# Designing a minibinder against MraZ

A glutamate on a strand of the target, the transcriptional regulator MraZ from Mycoplasmatota, met three side chains of the starting binder at once. That binder had 84 residues and two helices. Every structure and binding effect described here came from computation, not experiment.

Target sequence: MVNIIYGQHSRNADDKNRVILPAAIRDYLGNKFMLSIGFDGNADLRTKEEFMRYINMLEDQSLFDKRARIITRSILGNSFEITLDSMNRMTLPKYIVEKLAIHKEIIFVGAGSLVEMWSKERFDNFEKEYSADDLAAIAQEISNK

Starting binder: QLMSPEEKRNMISTLKVFIRYIKFYQKMYKEFKKKAEGGDEEAAALAAAIEKILRDLKREFRRFLKFFLQALEDDERARRRRRQ

Modelled complex:
């Protein structure tokens, strides 16, 4: 069984917008993976296999729906294949740096088959939006008691 | 072995990511389901796709939650043994 990827990892981008992937995250994602713009001003990192699984769930509905296609197209149009260099660095396209508002510090958060990537500033704001009560209520709903 | 406050915070951060994604897709599901009740067959198809995504996400969440709760229980037992 593959280890569960979790927790926060902080890294700094260099002057050429390259960031070294934390070892646990690199071990999970490999040298080639997908980066997608998320819905809260973050990016999502997935293995290519997991990305295709995600897309295929949407495409299973495509025979009768242009709106499933619209969602899929939005995800695909905001997704990039990343290849790490020999130093295990990911070079961030300028578009990604601007969309994520990355200044220097980048936060990676593992969540099962998904890794989130945030600017430090946006991550700190995200951390303030959820209370322990919110977590407990949703966990109870999801856990099926 | 004792769980550090940092390790606990790291697990909580992962829980927050799961919850945010689940809440996002639940909101989308409700919106498309409502349109489907009005006869929009494309919205019905989207709701079905989102439902599959939610099932997978909830399954992963439950696995991680079980891991987290077990870690908390193990930590509590270790702390009691040290204080005796």
């Amino acid at each position: 069984m593959v280890n569960i990827i979790y927790g926060q990892h902080s890294r700094n981008a260099d002057d050429k917008n390259r960031v070294i992937l934390p070892a646990a995250i690199r071990d999970y994602l490999g040298n080639k993976f997908m980066l997608s713009i998320g819905f809260d001003g973050n990016a999502d990192l997935r293995t290519k296999e997991e990305f295709m699984r995600y897309i295929n769930m949407l495409e299973d509905q495509s025979l009768f729906d242009k709106r499933a296609r619209i969602i899929t197209r939005s995800i695909l149009g905001n997704s990039f294949e990343i290849t790490l260099d020999s130093m295990n660095r990911m070079t961030l396209p300028k578009y990604i740096v601007e969309k994520l508002a990355i200044h220097k510090e980048i936060i990676f958060v593992g969540a099962g088959s998904l890794v989130e990537m945030w600017s430090k500033e946006r991550f700190d704001n995200f951390e303030k939006e959820y209370s322990a009560d919110d977590l407990a209520a949703i966990a109870q709903e999801i856990s099926n008691k | 072995q004792l769980m550090s406050p940092e390790e606990k915070r790291n697990m909580i951060s992962t829980l927050k990511v799961f919850i945010r994604y689940i809440k996002f897709y639940q909101k989308m599901y409700k919106e498309f389901k409502k349109k489907a009740e009005g006869g929009d067959e494309e919205a019905a198809a989207l709701a079905a796709a989102i439902e599959k995504i939610l099932r997978d996400l909830k399954r992963e969440f439950r696995r991680f939650l079980k891991f987290f709760l077990q870690a908390l229980e193990d930590d509590e037992r270790a702390r009691r043994r040290r204080r005796q």

Mutations always refer to the binder. Each trial was compared with the parent sequence, the best design up to that point.

## Helix 1 and the target's strands

Trial 1 was I19L+R20K+E42D+R63A. I19 lay against target L135 and I138, R20 paired with target D40 and E116, E42 paired with target R67, and R63 grazed the target's N-terminus. Predicted affinity was unchanged. L19 and D42 kept those partners and K20 kept E116, suggesting that similar side chains could do the same jobs.

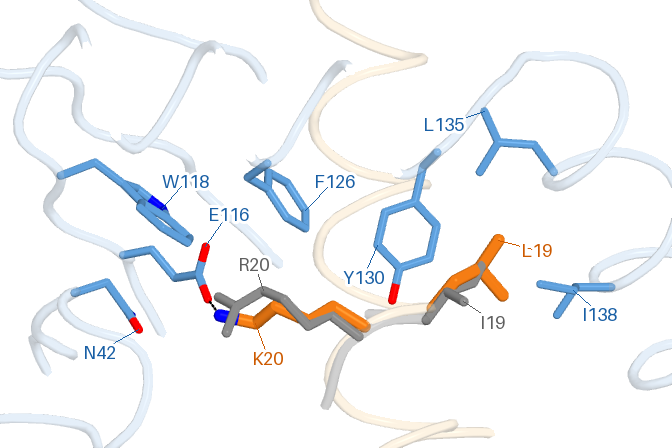
R20K and I19L near target E116, F126, L135 and I138, with old side chains gray, new ones orange and target residues blue. These views use one predicted model apiece and draw its polar contacts as dashes; the text counts only contacts that most of the models share.

Trial 2 made T14F+L65Y. T14 touched target Y6 and A111 and hydrogen-bonded to the backbone of G7 and G110; L65 hardly reached the target. The variant underperformed in silico and could not be placed reliably. Phenylalanine lacks threonine's hydroxyl and may have been too bulky here, although L65Y could also have contributed.

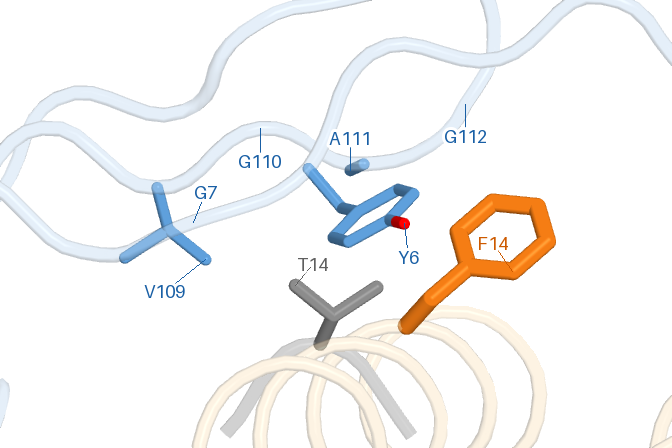
T14F beside target Y6, G7, G110 and A111.

Trial 3, S13A, removed a hydrogen bond to target Q8. It was expected to enhance affinity and became the parent sequence. A13 only brushed target Q8 and V109. Perhaps the hydrogen bond did not repay the cost of stripping water from serine, and alanine also favors a helix.

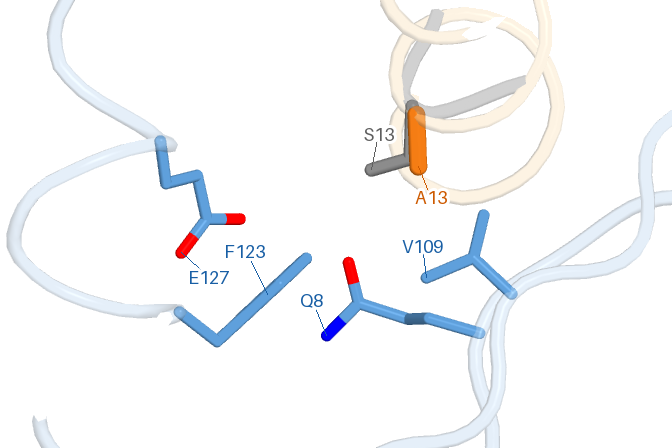
S13A near target Q8 and V109.

Trial 4 combined E7Y+R20W+I22R+E42K. E7 hydrogen-bonded to target Y6, I22 rested on target I142, and R20 and E42 held their salt bridges. A large predicted loss followed, with no dependable pose. Removing salt bridges, putting a charge against I142 and facing R67 with a like charge were all plausible causes.

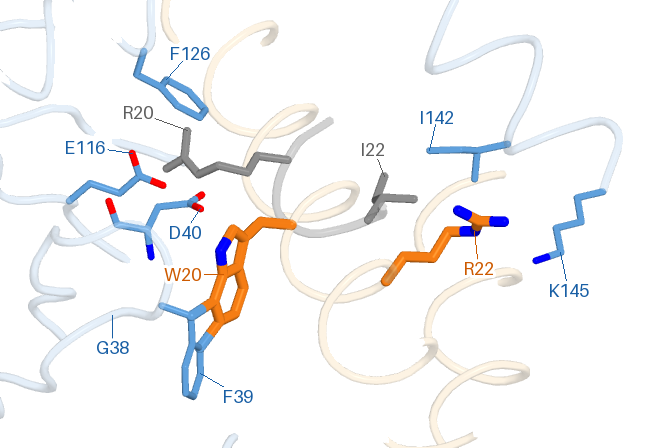
R20W and I22R among target D40, E116, F126 and I142.

## The flanks of the interface

In trial 5, R9P+A13N+E42R+E60D, R9 had no lasting contact, A13 sat near target Q8, E42 paired with target R67, and E60 bonded to target R53 and S113. This variant underperformed badly in silico, and its position was uncertain. Proline may have broken helix 1, or R42 may have repelled R67; no mutation was tested alone.

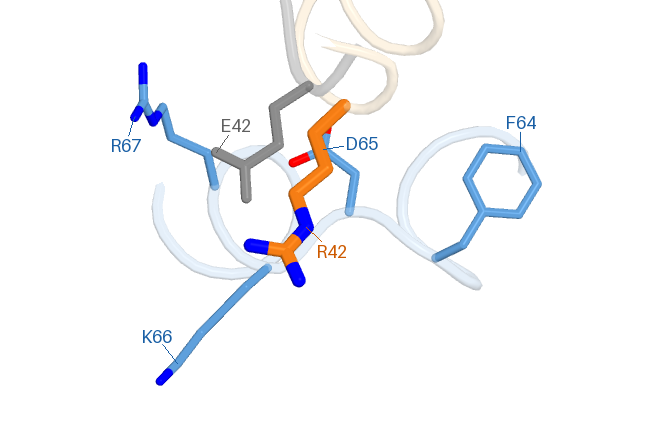
E42R near target D65 and R67, with the variant laid onto the parent's pose.

Trial 6, K8R, changed a residue with no persistent target contact. It made no predicted difference. R8 also stayed clear of the target and preserved the charge.

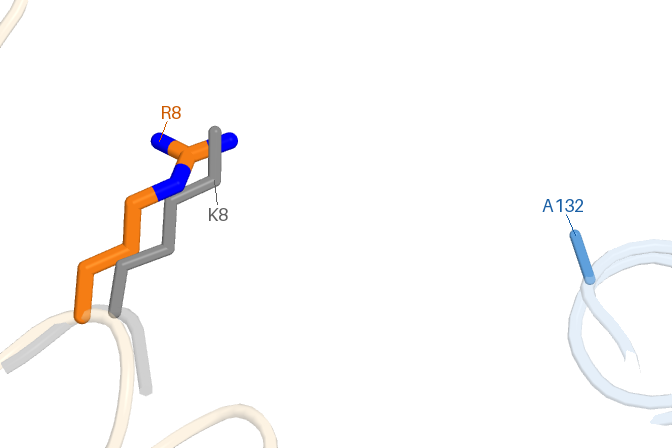
K8R with target A132.

Trial 7 made A49G+I53V on helix 2. A49 touched target L58 and Q61, while I53 lay on target Y54, M57 and L58. The pair outperformed the parent sequence in silico and was carried forward. V53 kept all three partners, G49 made only glancing contact, and binder K52 reached target M57 and D60. Smaller side chains may have let the helix settle better, but their effects were not separated.

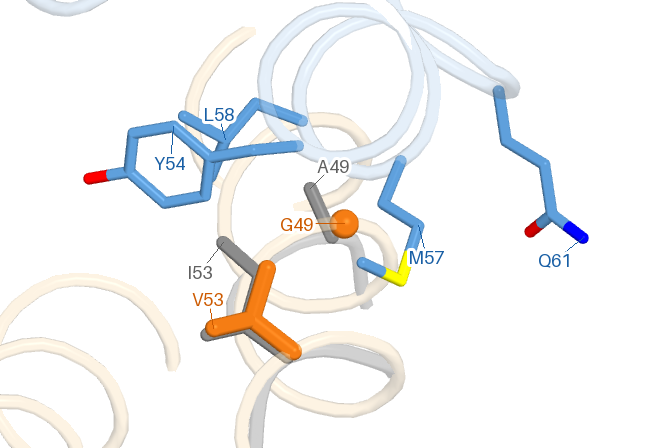
I53V and A49G against target Y54, M57, L58 and Q61.

## The middle of helix 1

Trial 8, F18H, replaced a ring resting on target A111. It was expected to reduce affinity sharply, and no trustworthy pose emerged. This small hydrophobic spot probably suited phenylalanine better than polar histidine, though F18 may also have supported the binder's fold.

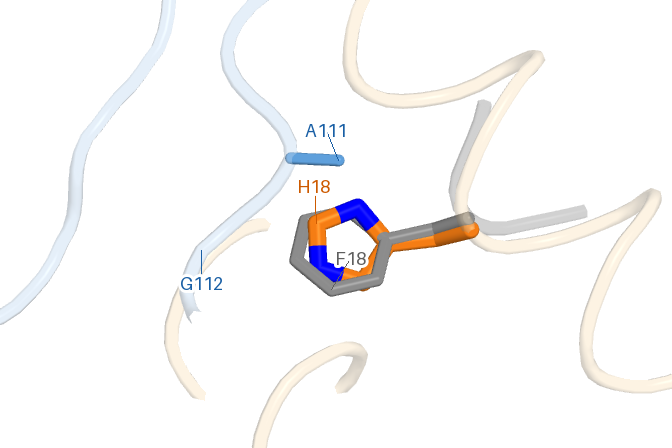
F18H beside target A111 and G112.

Trial 9 was R20K+Y21R. R20 paired with target E116, and Y21 hydrogen-bonded to target N42, D44 and E116. The result was a large predicted gain and a new parent sequence. K20 formed salt bridges with target D40 and E116 and lay against W118 and F126. R21 bridged target D44 and E116, despite nearby R46. A second positive charge plausibly suited this acidic cluster. R20K had appeared in neutral trial 1, which hinted at Y21R or the combination without isolating either.

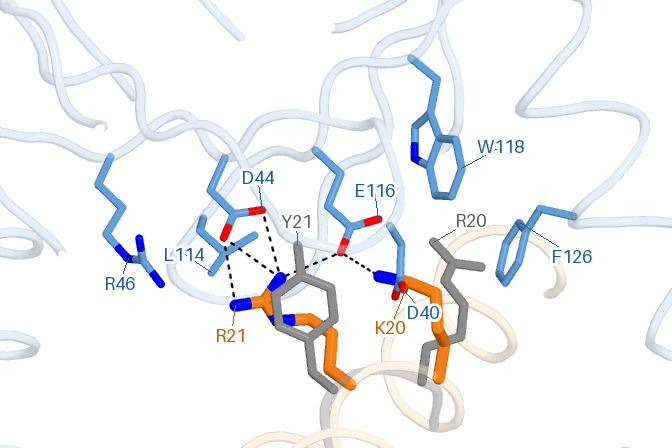
Y21R and R20K among target D40, D44, R46, E116 and F126.

Trial 10 tried N10G+K16R+R21Q+K58Q. N10 bonded to the backbone of target Q8, K16 paired with target E127, R21 held two salt bridges, and K58 was free of the target. The variant matched its parent in silico. G10 lost its bond, R16 bonded to the backbone of target E127 and Y130, and Q21 retained a hydrogen bond to E116. Either R21's charge was dispensable or other mutations offset its loss.

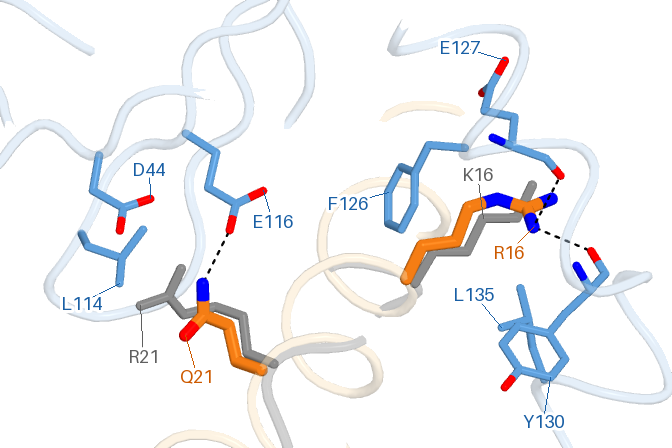
K16R and R21Q near target D44, E116, E127 and Y130.

## Helix 2 and its neighbors

Trial 11 made I22V+E42D. I22 touched target I142, while E42 by then had no stable partner. Neither a gain nor a loss was predicted. V22 still reached I142 and D42 touched target R67, so shorter side chains seemed acceptable.

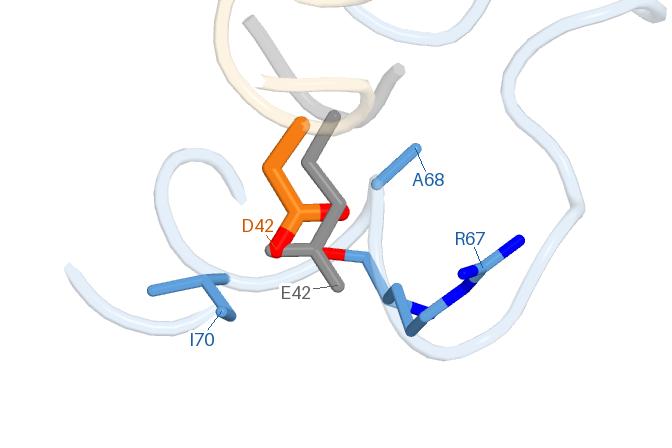
E42D near target R67, A68 and I70.

In trial 12, K52R replaced a lysine lying on target M57. Expected affinity stayed level. R52 added a hydrogen bond to the M57 backbone, apparently worth little alone.

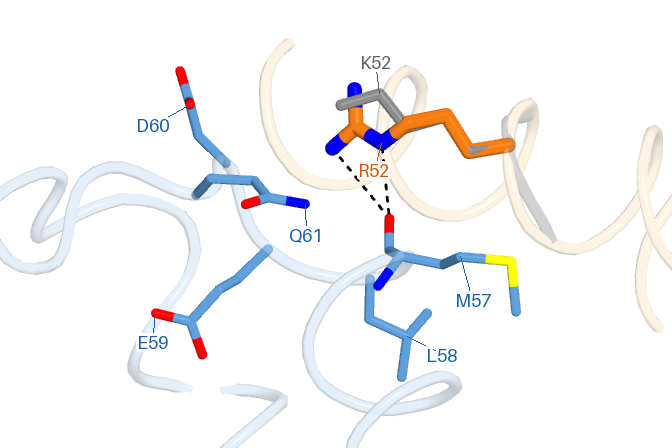
K52R beside target M57 and D60.

Trial 13 was I22V+E41K+K52R+L65V. I22, K52 and L65 touched target I142, M57 and A139 respectively; E41 had no regular contact. The design performed like its parent in silico. R52 gained a salt bridge to target D60, K41 skimmed R67, and both valines lost contact. These changes may have been minor or may have canceled out.

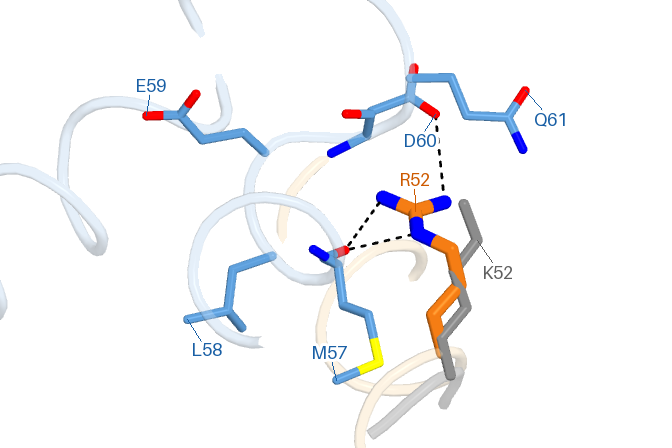
K52R with target M57, E59 and D60.

Trial 14 combined K52R+F61Q+F67I+R83A. K52 lay on target M57, F61 on A139 and I142, and F67 on M1 and Y6, while R83 touched nothing consistently. Again, predicted affinity held steady. R52 bonded to the target backbone, I67 kept Y6, and Q61 barely reached I142. Neither aromatic ring appeared essential.

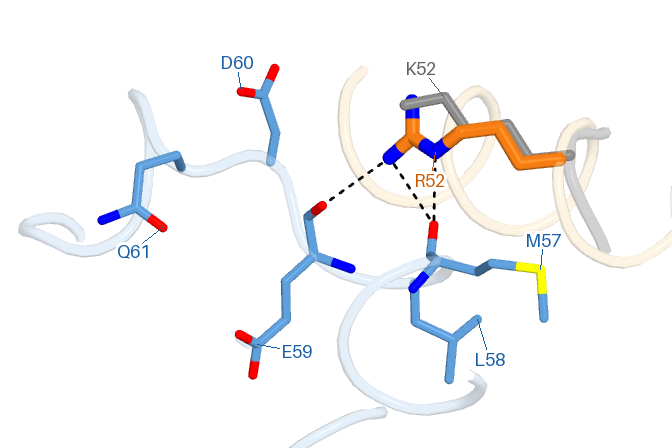
K52R alongside target M57, L58 and E59.

Trial 15, L15M+F67Q, changed a leucine without a firm contact and the ring against target M1 and Y6. No change in affinity was expected. M15 reached target L135 and Q67 hydrogen-bonded to Y6, suggesting that position 67 also tolerated a polar residue.

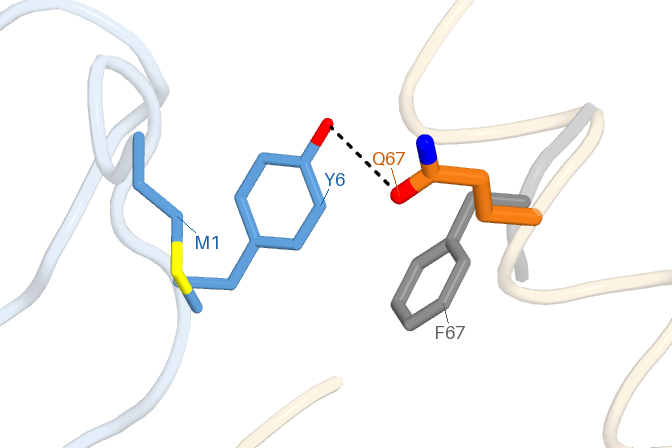
F67Q near target M1 and Y6.

Trial 16, D56E, lengthened an acid that paired with target R53 and touched M57. It was neutral in silico. E56 kept both contacts while binder E60 lost its bridge to R53, so the longer acid seemingly added nothing overall.

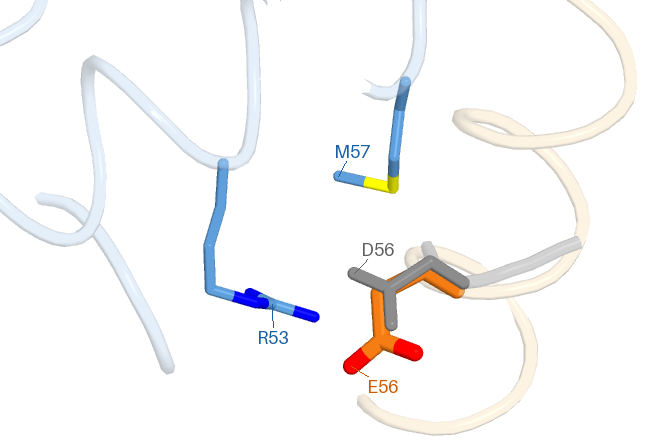
D56E beside target R53 and M57.

## The target's N-terminal segment

Trial 17 made N10G+M11Y+K16R+K52R. N10 bonded to target Q8, M11 lay on target Y6, K16 paired with target E127, and K52 touched target M57. The combination gave a predicted gain and was kept. Y11 covered target Y6 and G7, both arginines bonded to the target backbone, and G10 made little contact. Only M11Y had not appeared in a neutral trial, making its broader packing a plausible but unproven explanation.

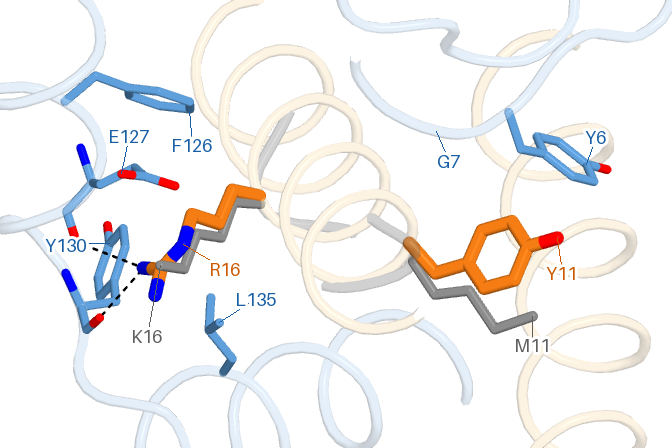
K16R and M11Y with target Y6, G7, F126, E127 and Y130.

## The whole interface

The best design came from trial 17 and carried N10G+M11Y+S13A+K16R+R20K+Y21R+A49G+K52R+I53V. It far outperformed the starting binder in silico, with a confidently modelled interface.

Final binder: QLMSPEEKRGYIATLRVFIKRIKFYQKMYKEFKKKAEGGDEEAAALAAGIERVLRDLKREFRRFLKFFLQALEDDERARRRRRQ

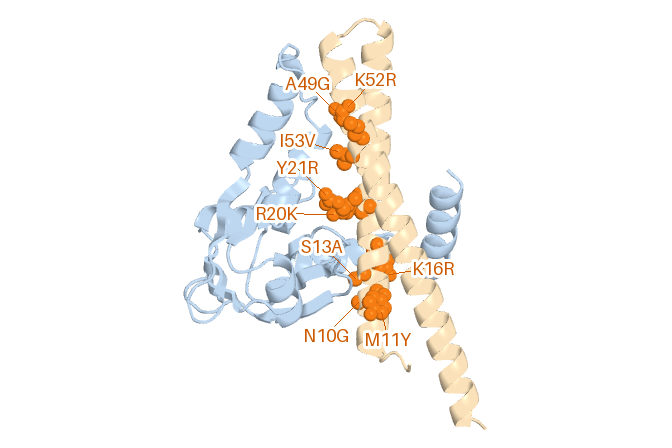
The final complex, with the target pale blue, the binder pale orange and side chains that differ from the start as orange spheres.

The predictions favored a binder whose first helix carried most of the interface. At its center, they favored K20 and R21 facing target E116 and D44, although glutamine at 21 was tolerated in one combination. Nearby they favored small A13, T14 bonded to the target backbone, and hydrophobic F18 on target A111. A long basic residue at 16 and aliphatic residues at 19 and 22 suited the target's C-terminal region, and Y11 fitted against target Y6.

On helix 2, the predictions favored small residues at 49 and 53 against target M57 and L58, with acids retained at 56 and 60 near target R53. Positions 61 and 67 were permissive.

The clearest mutation to avoid was F18H. Bulk at 14 or 20, proline in helix 1, and positive charge at 22 or 42 were also suspect, but appeared only in combinations with predicted losses.